Side-chain replacements in a minibinder against the toxin RelE

The surface covered by this binder is a largely helical face of the addiction module toxin RelE, from the Microgenomates group, together with the adjoining loops and strands. Leucines and aromatic rings lie there among many lysines and arginines. All structures and outcomes described here are computed predictions, and none is an experimental measurement.

Target sequence: MYKLIFYRTSRGEEPVSKYLKTLDIKVRVKFYKLLTLLENLGPSLKRPYADLLKNKIYELRIKHGSNQYRTLYFFFERDYIVITHGFTKKTSRVLEAEIKRAEVYREDFQKQIIKGEKYGSKKI

Starting binder, 85 residues: EEEEEEEDLSEFSREYRAFKAAFREKYGKPGLWQPILFLLELLADDDDDDDDDDEEDRRYKAEARRFIAEIIEANPELRELAARQ

A model of the two together, with the target as the first chain:
Amino acid sequence: MYKLIFYRTSRGEEPVSKYLKTLDIKVRVKFYKLLTLLENLGPSLKRPYADLLKNKIYELRIKHGSNQYRTLYFFFERDYIVITHGFTKKTSRVLEAEIKRAEVYREDFQKQIIKGEKYGSKKI
Amino acid sequence: EEEEEEEDLSEFSREYRAFKAAFREKYGKPGLWQPILFLLELLADDDDDDDDDDEEDRRYKAEARRFIAEIIEANPELRELAARQ
Repeated sequence: MYKLIFYRTSRGEEPVSKYLKTLDIKVRVKFYKLLTLLENLGPSLKRPYADLLKNKIYELRIKHGSNQYRTLYFFFERDYIVITHGFTKKTSRVLEAEIKRAEVYREDFQKQIIKGEKYGSKKI
Repeated sequence: EEEEEEEDLSEFSREYRAFKAAFREKYGKPGLWQPILFLLELLADDDDDDDDDDEEDRRYKAEARRFIAEIIEANPELRELAARQ
């Protein structure tokens, strides 16, 4: 079973939370079900719910109505999954920019761990 | 136990924990069947809304059914439960 971390910037902002507040409750509930699946299945969660994108950045796919919502994540150490942020996929071109954002967030997350910030707590 | 200090939890993290707690209260401890239940609910929930991506929607549902079948096939306990239906 995997443990979820929701990425926070060094200023304390949580991009995934900020995104999800803009979404309807029905979409958020679907996301919670997908998060539970991700915790239970980890790397075994795959299409149509999850997929590897690029550079070990993964996407979690939330489909509701005509909209396709995404959150990006990566694996950390043995049993952590770090959720970086979310966005609504309008076109395939949007995806490359969001992958780059996830890579930037991953780099920042790793720097925070090295500095022993809030992710370096002893919960592990 | 080290993680019950709620001051650090975002509103989203609290909502997610509440969702899991509500499930546990309603259905009891999650078992191997919980992933299947959620997969079936996700599959059913998308049928009613907009259909402007018809072919992609059909591909999504076909992939979803295949994934569910793969999970059931890989887990002997789930195959036994399905056979009792």

Three binder helices meet this surface. Helix 1 lies against target residues around Y32 and L35, helix 2 runs past target K33 and L37, and helix 3 covers the target loop containing P48 and Y49. Each variant is made from the running best, initially the starting design, and compared with it. Replacements always refer to the binder.

1. Applied to this binder, K20Q with L42F is predicted to be strongly detrimental to binding. Binder K20 forms a salt bridge with target E39, which glutamine reduces to a hydrogen bond. Phenylalanine at 42 touches the same target residues as leucine: K30, K33, L34 and Y49. Binder Y16 also loses a hydrogen bond to target T36. The missing charge or the bulkier ring could be responsible, and neither replacement is kept.

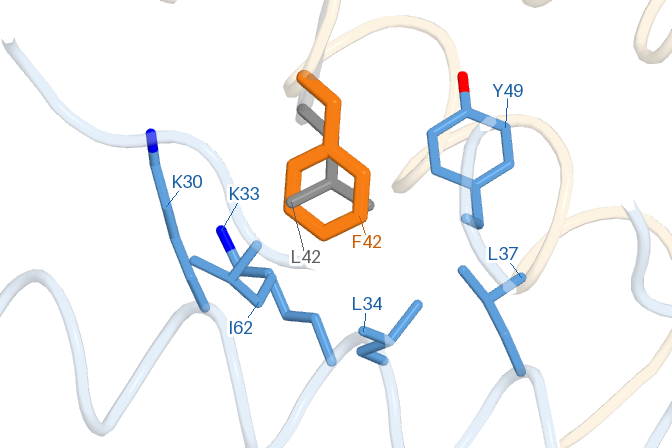
L42F beside target K30, K33, L34 and Y49, with the old side chain gray, the new one orange and the target's residues blue. Only one of the repeated predictions is pictured each time, with dashes for its possible hydrogen bonds; only those that persist from model to model count as bonds in the text.

2. Introduced into the running best, Y60I with E63Y produces a large predicted loss in binding. Binder Y60 originally rests against target P48 and K63, and binder E63 also touches P48. The variant cannot be placed reliably on the target, so its new contacts are unknown. Removing one ring and adding another nearby may spoil the fit of helix 3 over the proline.

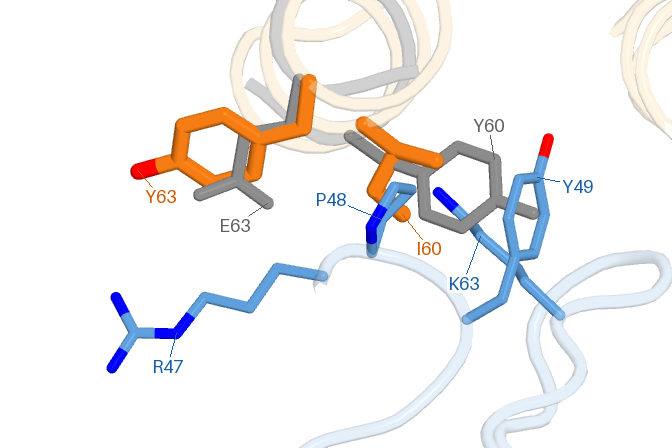
Y60I and E63Y near target R47, P48, Y49 and K63.

3. The combination D8S, P35E and I71L leaves predicted affinity about unchanged. Binder position 8 hydrogen-bonds to target R8 through its backbone, which serine can do as well as aspartate. Proline at 35 touches target N40, whereas glutamate hydrogen-bonds to it and also reaches target L37 and L41. Either side chain at 71 only grazes target L41. The added contacts bring no evident advantage, and the starting design remains the running best.

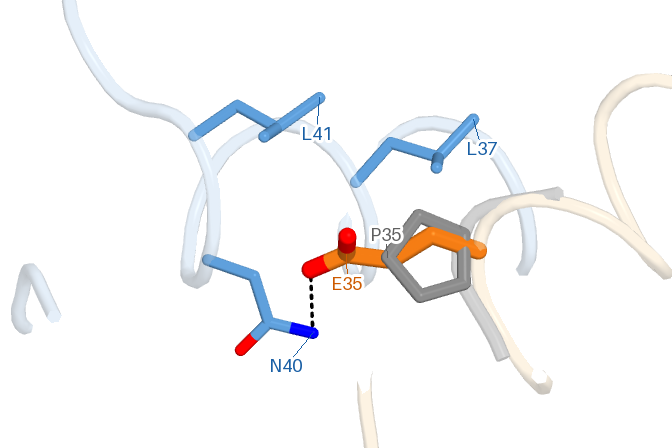
P35E beside target L37, N40 and L41.

4. Relative to the running best, E3D with L42T is expected to bind worse. Binder position 3 has no lasting contact with either acid. L42, however, fills the space among target K30, K33, L34 and Y49, and the shorter, more polar threonine holds none of these contacts. Binder F38 also slips off target T36 and L37. Lost nonpolar packing around position 42 is the likelier cause.

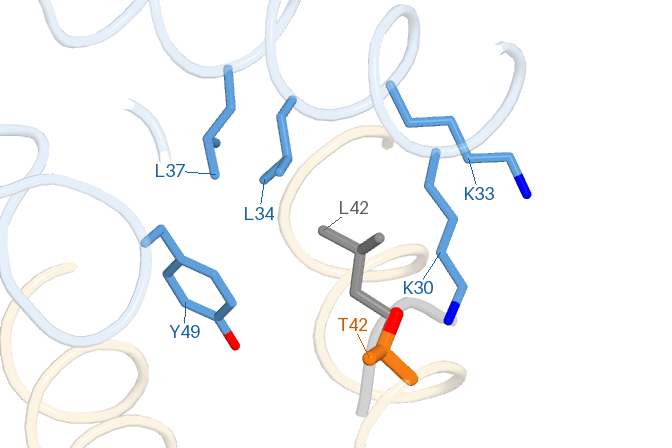
L42T near target K30, K33, L34, L37 and Y49.

5. With L39Y, D46S and D53S, predicted binding worsens sharply. Tyrosine at 39 keeps the leucine's contacts with target L37 and Y49 and adds target L41, but the binder shifts. Binder F38, D45 and E56 lose contacts with target L37, K30 and Q68, respectively, while new ones form at target R47 and Y49. The ring may be too large for this site. Neither aspartate has a stable partner, although removing two negative charges could also matter against so basic a surface.

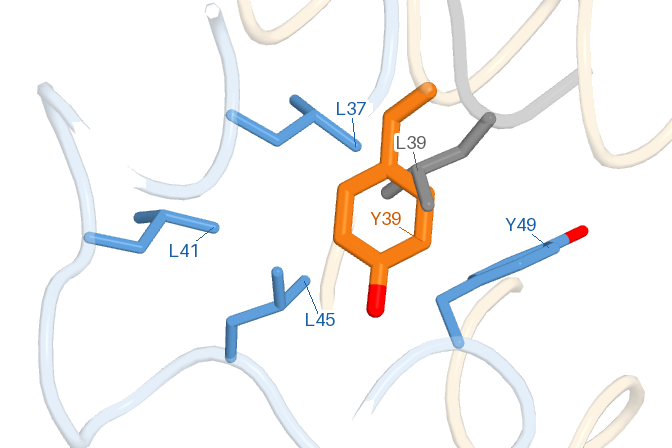
L39Y among target L37, L41, L45 and Y49.

6. Applied together, F38E, Y60W and N75H are predicted to be roughly neutral for binding. Glutamate at 38 gives up the phenylalanine's packing against target K33, T36 and L37, and the salt bridge from binder E41 to target K33 disappears. Tryptophan at 60 retains target P48 and K63 and extends to target R61 and I62. Position 75 stays clear of the target. A gain on helix 3 may offset a loss on helix 2, or both may matter little. None of the three is carried forward.

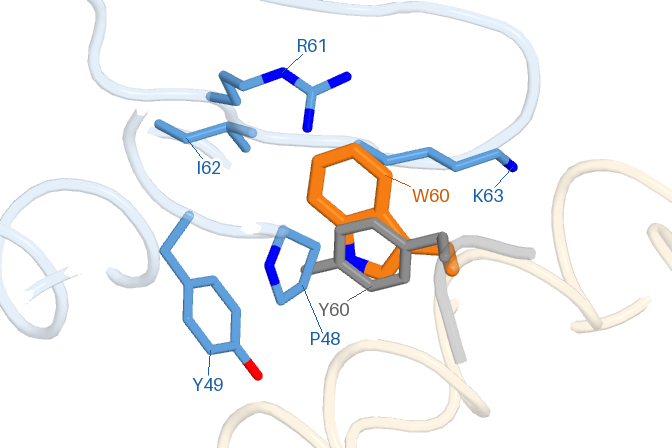
Y60W beside target P48, R61, I62 and K63.

7. Introducing E15K, L39K and D45Y produces a large loss in computed binding. No dependable complex emerges, so only the old contacts offer clues. Binder E15 pairs with target R28 and hydrogen-bonds to target Y32, and a lysine there would face a like charge. L39K puts a charge where leucine meets target L37 and Y49, and D45Y removes an acid beside target K30. Any of these could be damaging.

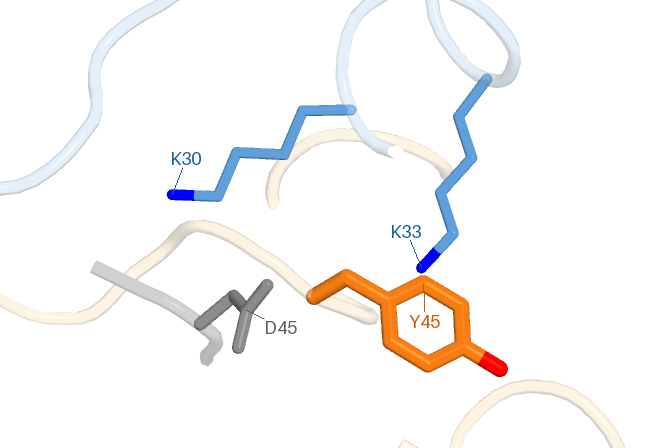
D45Y near target K30 and K33, with the variant superimposed on the earlier design's pose.

8. The pair E3F and E11D keeps predicted affinity about where it was. Binder position 3 makes no persistent contact even as a large aromatic residue. Aspartate at 11 preserves the glutamate's salt bridge to target K21, suggesting that the flexible lysine can accommodate a shorter partner. The running best is unchanged.

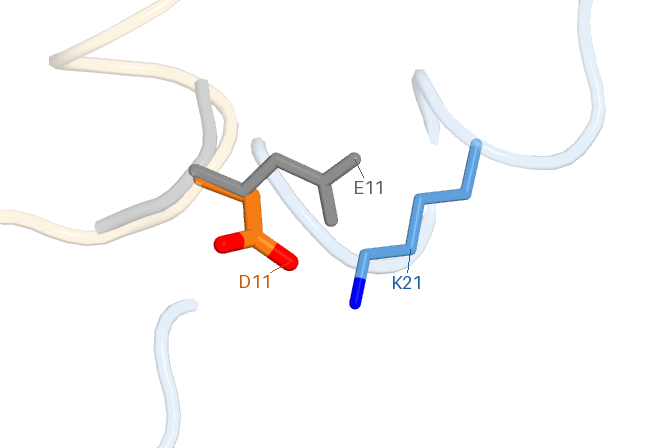
E11D beside target K21.

9. Relative to the running best, the variant carrying L9W, F19N and Y60R is expected to bind far worse. Position 9 only brushes target R8, before and after. Binder F19 spans target Y32 and K33, while asparagine reaches Y32 alone. Arginine at 60 still lies against target P48 and K63, but brings its positive charge close to that lysine. Repulsion and the loss of two aromatic rings are both plausible causes.

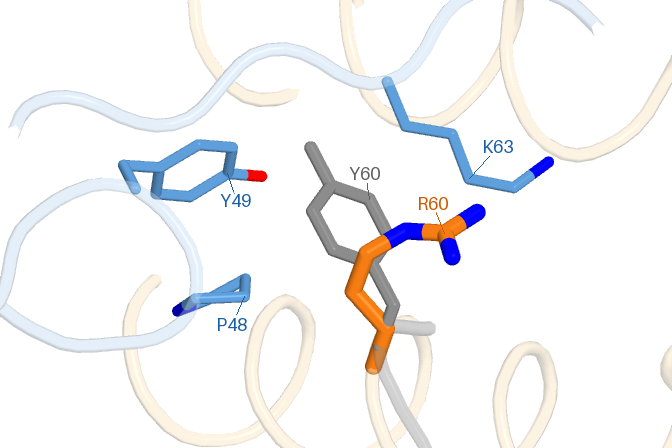
Y60R near target P48, Y49 and K63.

10. With F19L and E63D, predicted binding falls steeply. Leucine at 19 keeps target Y32 and loses target K33, as asparagine does, so nonpolar character alone may not substitute for the ring. Aspartate at 63 still touches target P48. Elsewhere, binder E70 loses its salt bridge to target K46, and binder Y16 loses a hydrogen bond to target T36. Either replacement could contribute.

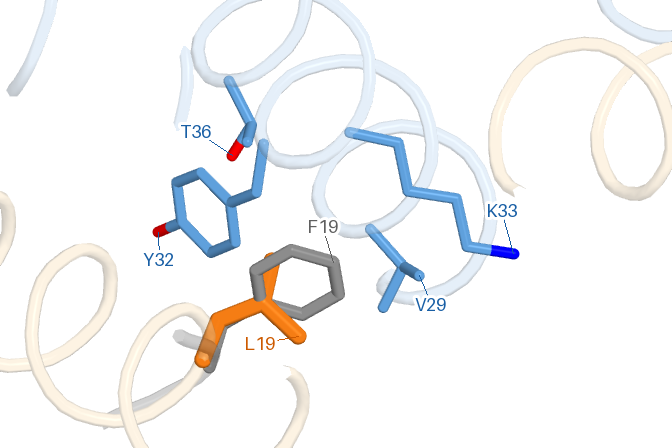
F19L near target V29, Y32, K33 and T36.

11. Applied to this binder, F19Q, F38Y and E56S are predicted to be detrimental to binding. Glutamine at 19 again contacts only target Y32. Tyrosine at 38 retains the phenylalanine's contacts with target K33, T36 and L37. Serine at 56 forfeits the glutamate's hydrogen bond to target Q68 and merely skims target K63. The recurring loss with replacements at 19 points to that position, although none has been made alone.

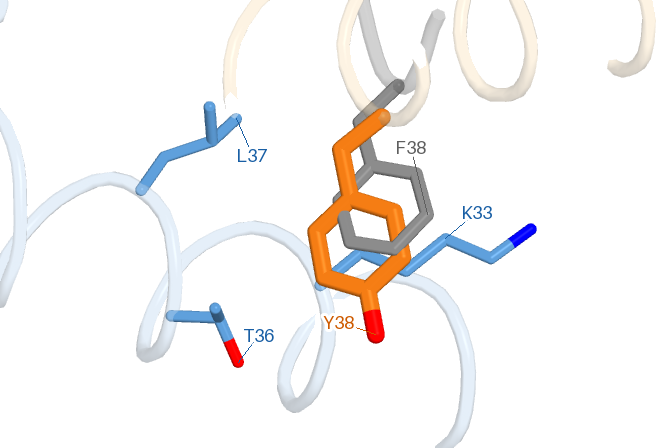
F38Y beside target K33, T36 and L37.

12. Introduced into the running best, F12M, F19V and F67A produce a large predicted loss in binding. Binder F12 nestles among target F6, S17, L20, F31, Y32 and L35, of which methionine here keeps only S17 and L20. Valine at 19 loses target K33. Alanine at 67 abandons a broad patch formed by target L41, S44, L45, K46 and Y49, and the neighboring salt bridge from binder E70 to target K46 goes too. With three rings removed at once, the cost cannot be assigned to any one.

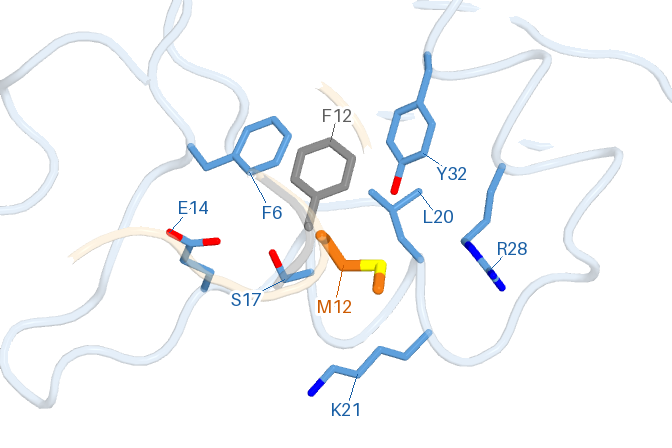
F12M near target F6, S17, L20, K21 and Y32.

13. The pair E3Q and A64V lowers predicted affinity. Position 3 remains out of contact. Binder A64 sits against target P48, and valine reaches target Y49 as well, but the binder moves and its F38 leaves target K33, T36 and L37. The branched side chain may act as a wedge where helix 3 lies close to the target loop, gaining a local contact at the expense of the overall fit.

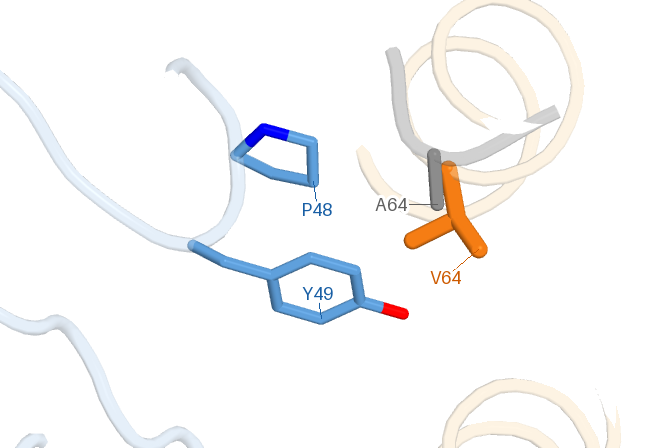
A64V beside target P48 and Y49.

14. Relative to the running best, F12M with F38L is expected to bind better. Methionine now lies against target F6, V16, S17, L20 and Y32, and leucine at 38 keeps all three of the phenylalanine's partners, target K33, T36 and L37. Binder Q34 gains a hydrogen bond to target N40, binder D45 a salt bridge to target K33, and binder A64 a contact with target Y49. The slimmer side chains may let the helices settle more favorably, though their contributions cannot be separated. The result also suggests that the loss in variant 12 owes more to F19V or F67A than to F12M. This variant becomes the running best.

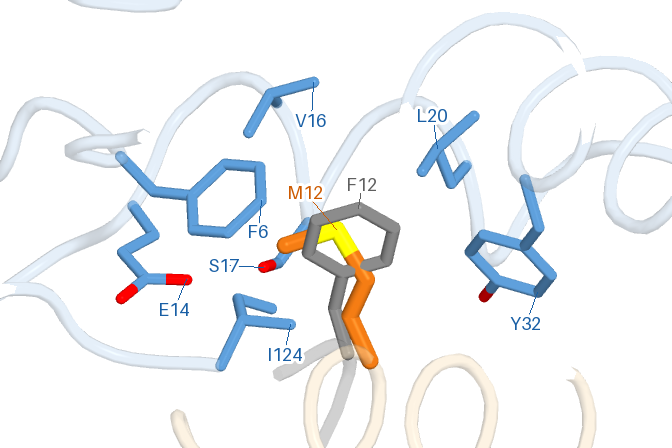
F12M among target F6, V16, S17, L20 and Y32.

15. With Q34S, E41D and L42Y, predicted binding worsens. Serine at 34 loses the newly formed hydrogen bond to target N40. Aspartate at 41 keeps the salt bridge to target K33 but not the glutamate's packing against it. Tyrosine at 42 touches the same target residues as leucine, while binder A64 parts from target Y49. As in variant 1, a ring at 42 accompanies a loss, which may reflect crowding, although the two shortened side chains could also account for it.

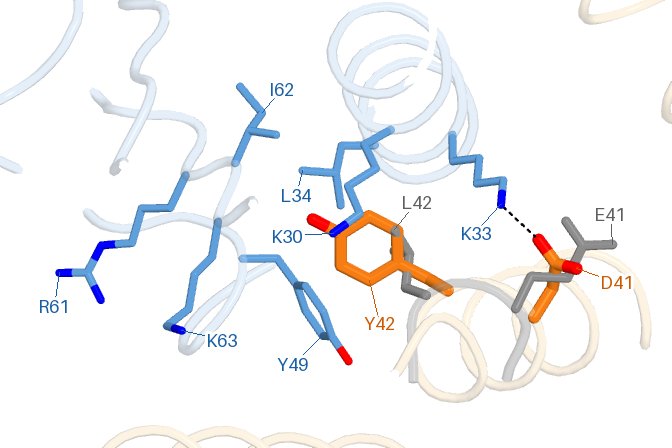
L42Y and E41D near target K30, K33, L34 and Y49.

16. Applied to the running best, L9K, Y16L and K20W are predicted to be strongly detrimental to binding. Binder Y16 lies against target Y32, L35 and I124 and hydrogen-bonds to target T36 and E39, while binder K20 pairs with E39 and L9 just touches target R8. The variant adopts a different pose, in which none of the three new side chains holds a contact. Removing the ring and the adjacent salt bridge together probably unseats helix 1.

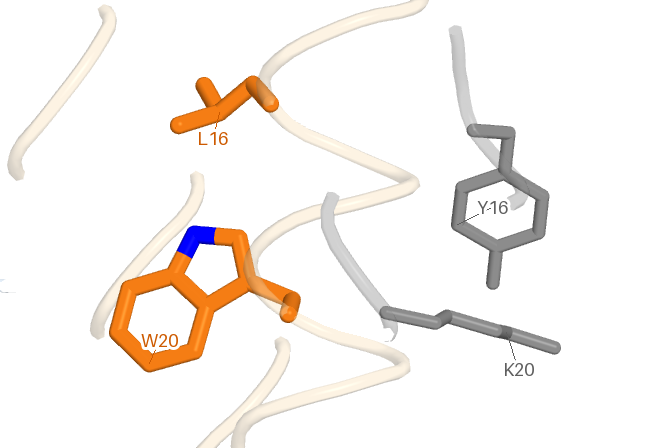
Y16L and K20W, with the old binder superimposed on the new pose and no target residue near enough to be drawn.

17. Introduced into the running best, Y16F, P35S and D51E produce a predicted gain in binding. Phenylalanine at 16 gives up the tyrosine's hydrogen bonds but retains target Y32, L35 and I124 and now packs against target L4 and E39. Serine at 35 keeps the proline's contact with target L41 and adds a hydrogen bond to target N40. Position 51 stays off the interface. Binder M12 moves from target F6 and Y32 toward target K21. The ring at 16 thus seems to matter more than its hydroxyl, so the bond to target T36 lost in several earlier variants is probably a poor explanation for their outcomes. The gain belongs to the set, and all three replacements are kept.

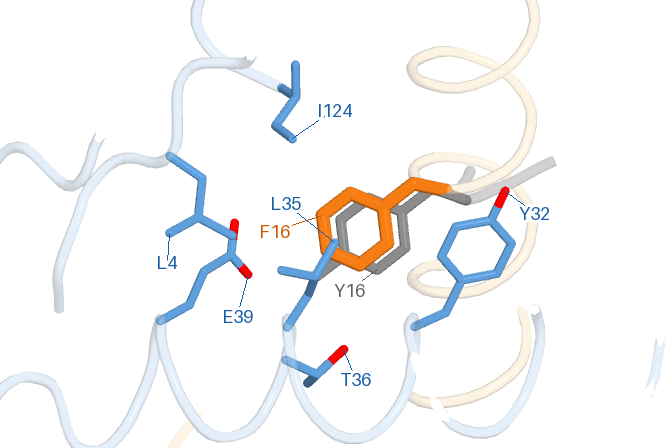
Y16F among target L4, Y32, L35, T36, E39 and I124.

The best design overall is variant 17, which carries F12M, Y16F, P35S, F38L and D51E. Its interface is modelled with confidence, and it is predicted to bind better than the starting design.

Final binder: EEEEEEEDLSEMSREFRAFKAAFREKYGKPGLWQSILLLLELLADDDDDDEDDDEEDRRYKAEARRFIAEIIEANPELRELAARQ

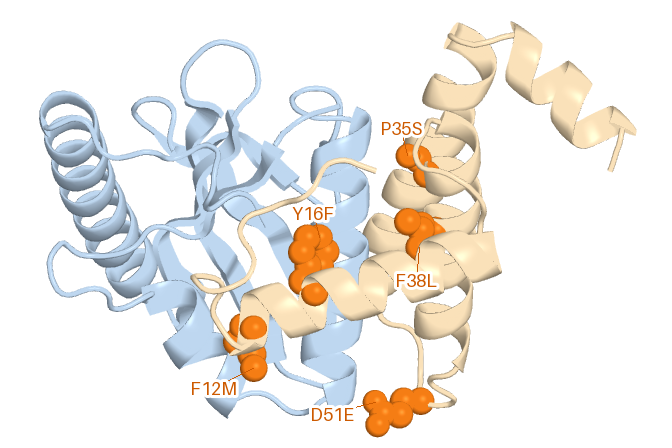
The whole final complex, with the target pale blue, the binder pale orange and the side chains that differ from the start shown as orange spheres.

The predictions favor a nonpolar core spread over all three helices, although every preference is inferred from replacements made in groups. On helix 1, they favor a ring at 16 against target L4, Y32 and L35, and phenylalanine at 19 against target Y32, with methionine accepted at 12 beside target S17 and L20. On helix 2, they favor leucines at 38, 39 and 42 over target K33, L37 and Y49. On helix 3, they favor an aromatic residue at 60 and a small one at 64 against target P48, with phenylalanine at 67 covering target L41, L45 and Y49.

Around this core, the predictions favor complementary charges and hydrogen bonds. Binder E15, D45, D57 and E70 meet target R28, K33, K63 and K46, respectively, binder K20 meets target E39, and binder Q34 and S35 both bond to target N40. The changes to avoid are those that accompany predicted losses: smaller or polar residues at 19, rings at 39 or 42, a short polar residue at 42, extra bulk at 64, alanine at 67, removal of the lysine at 20, and positive charge facing target R28 or K63.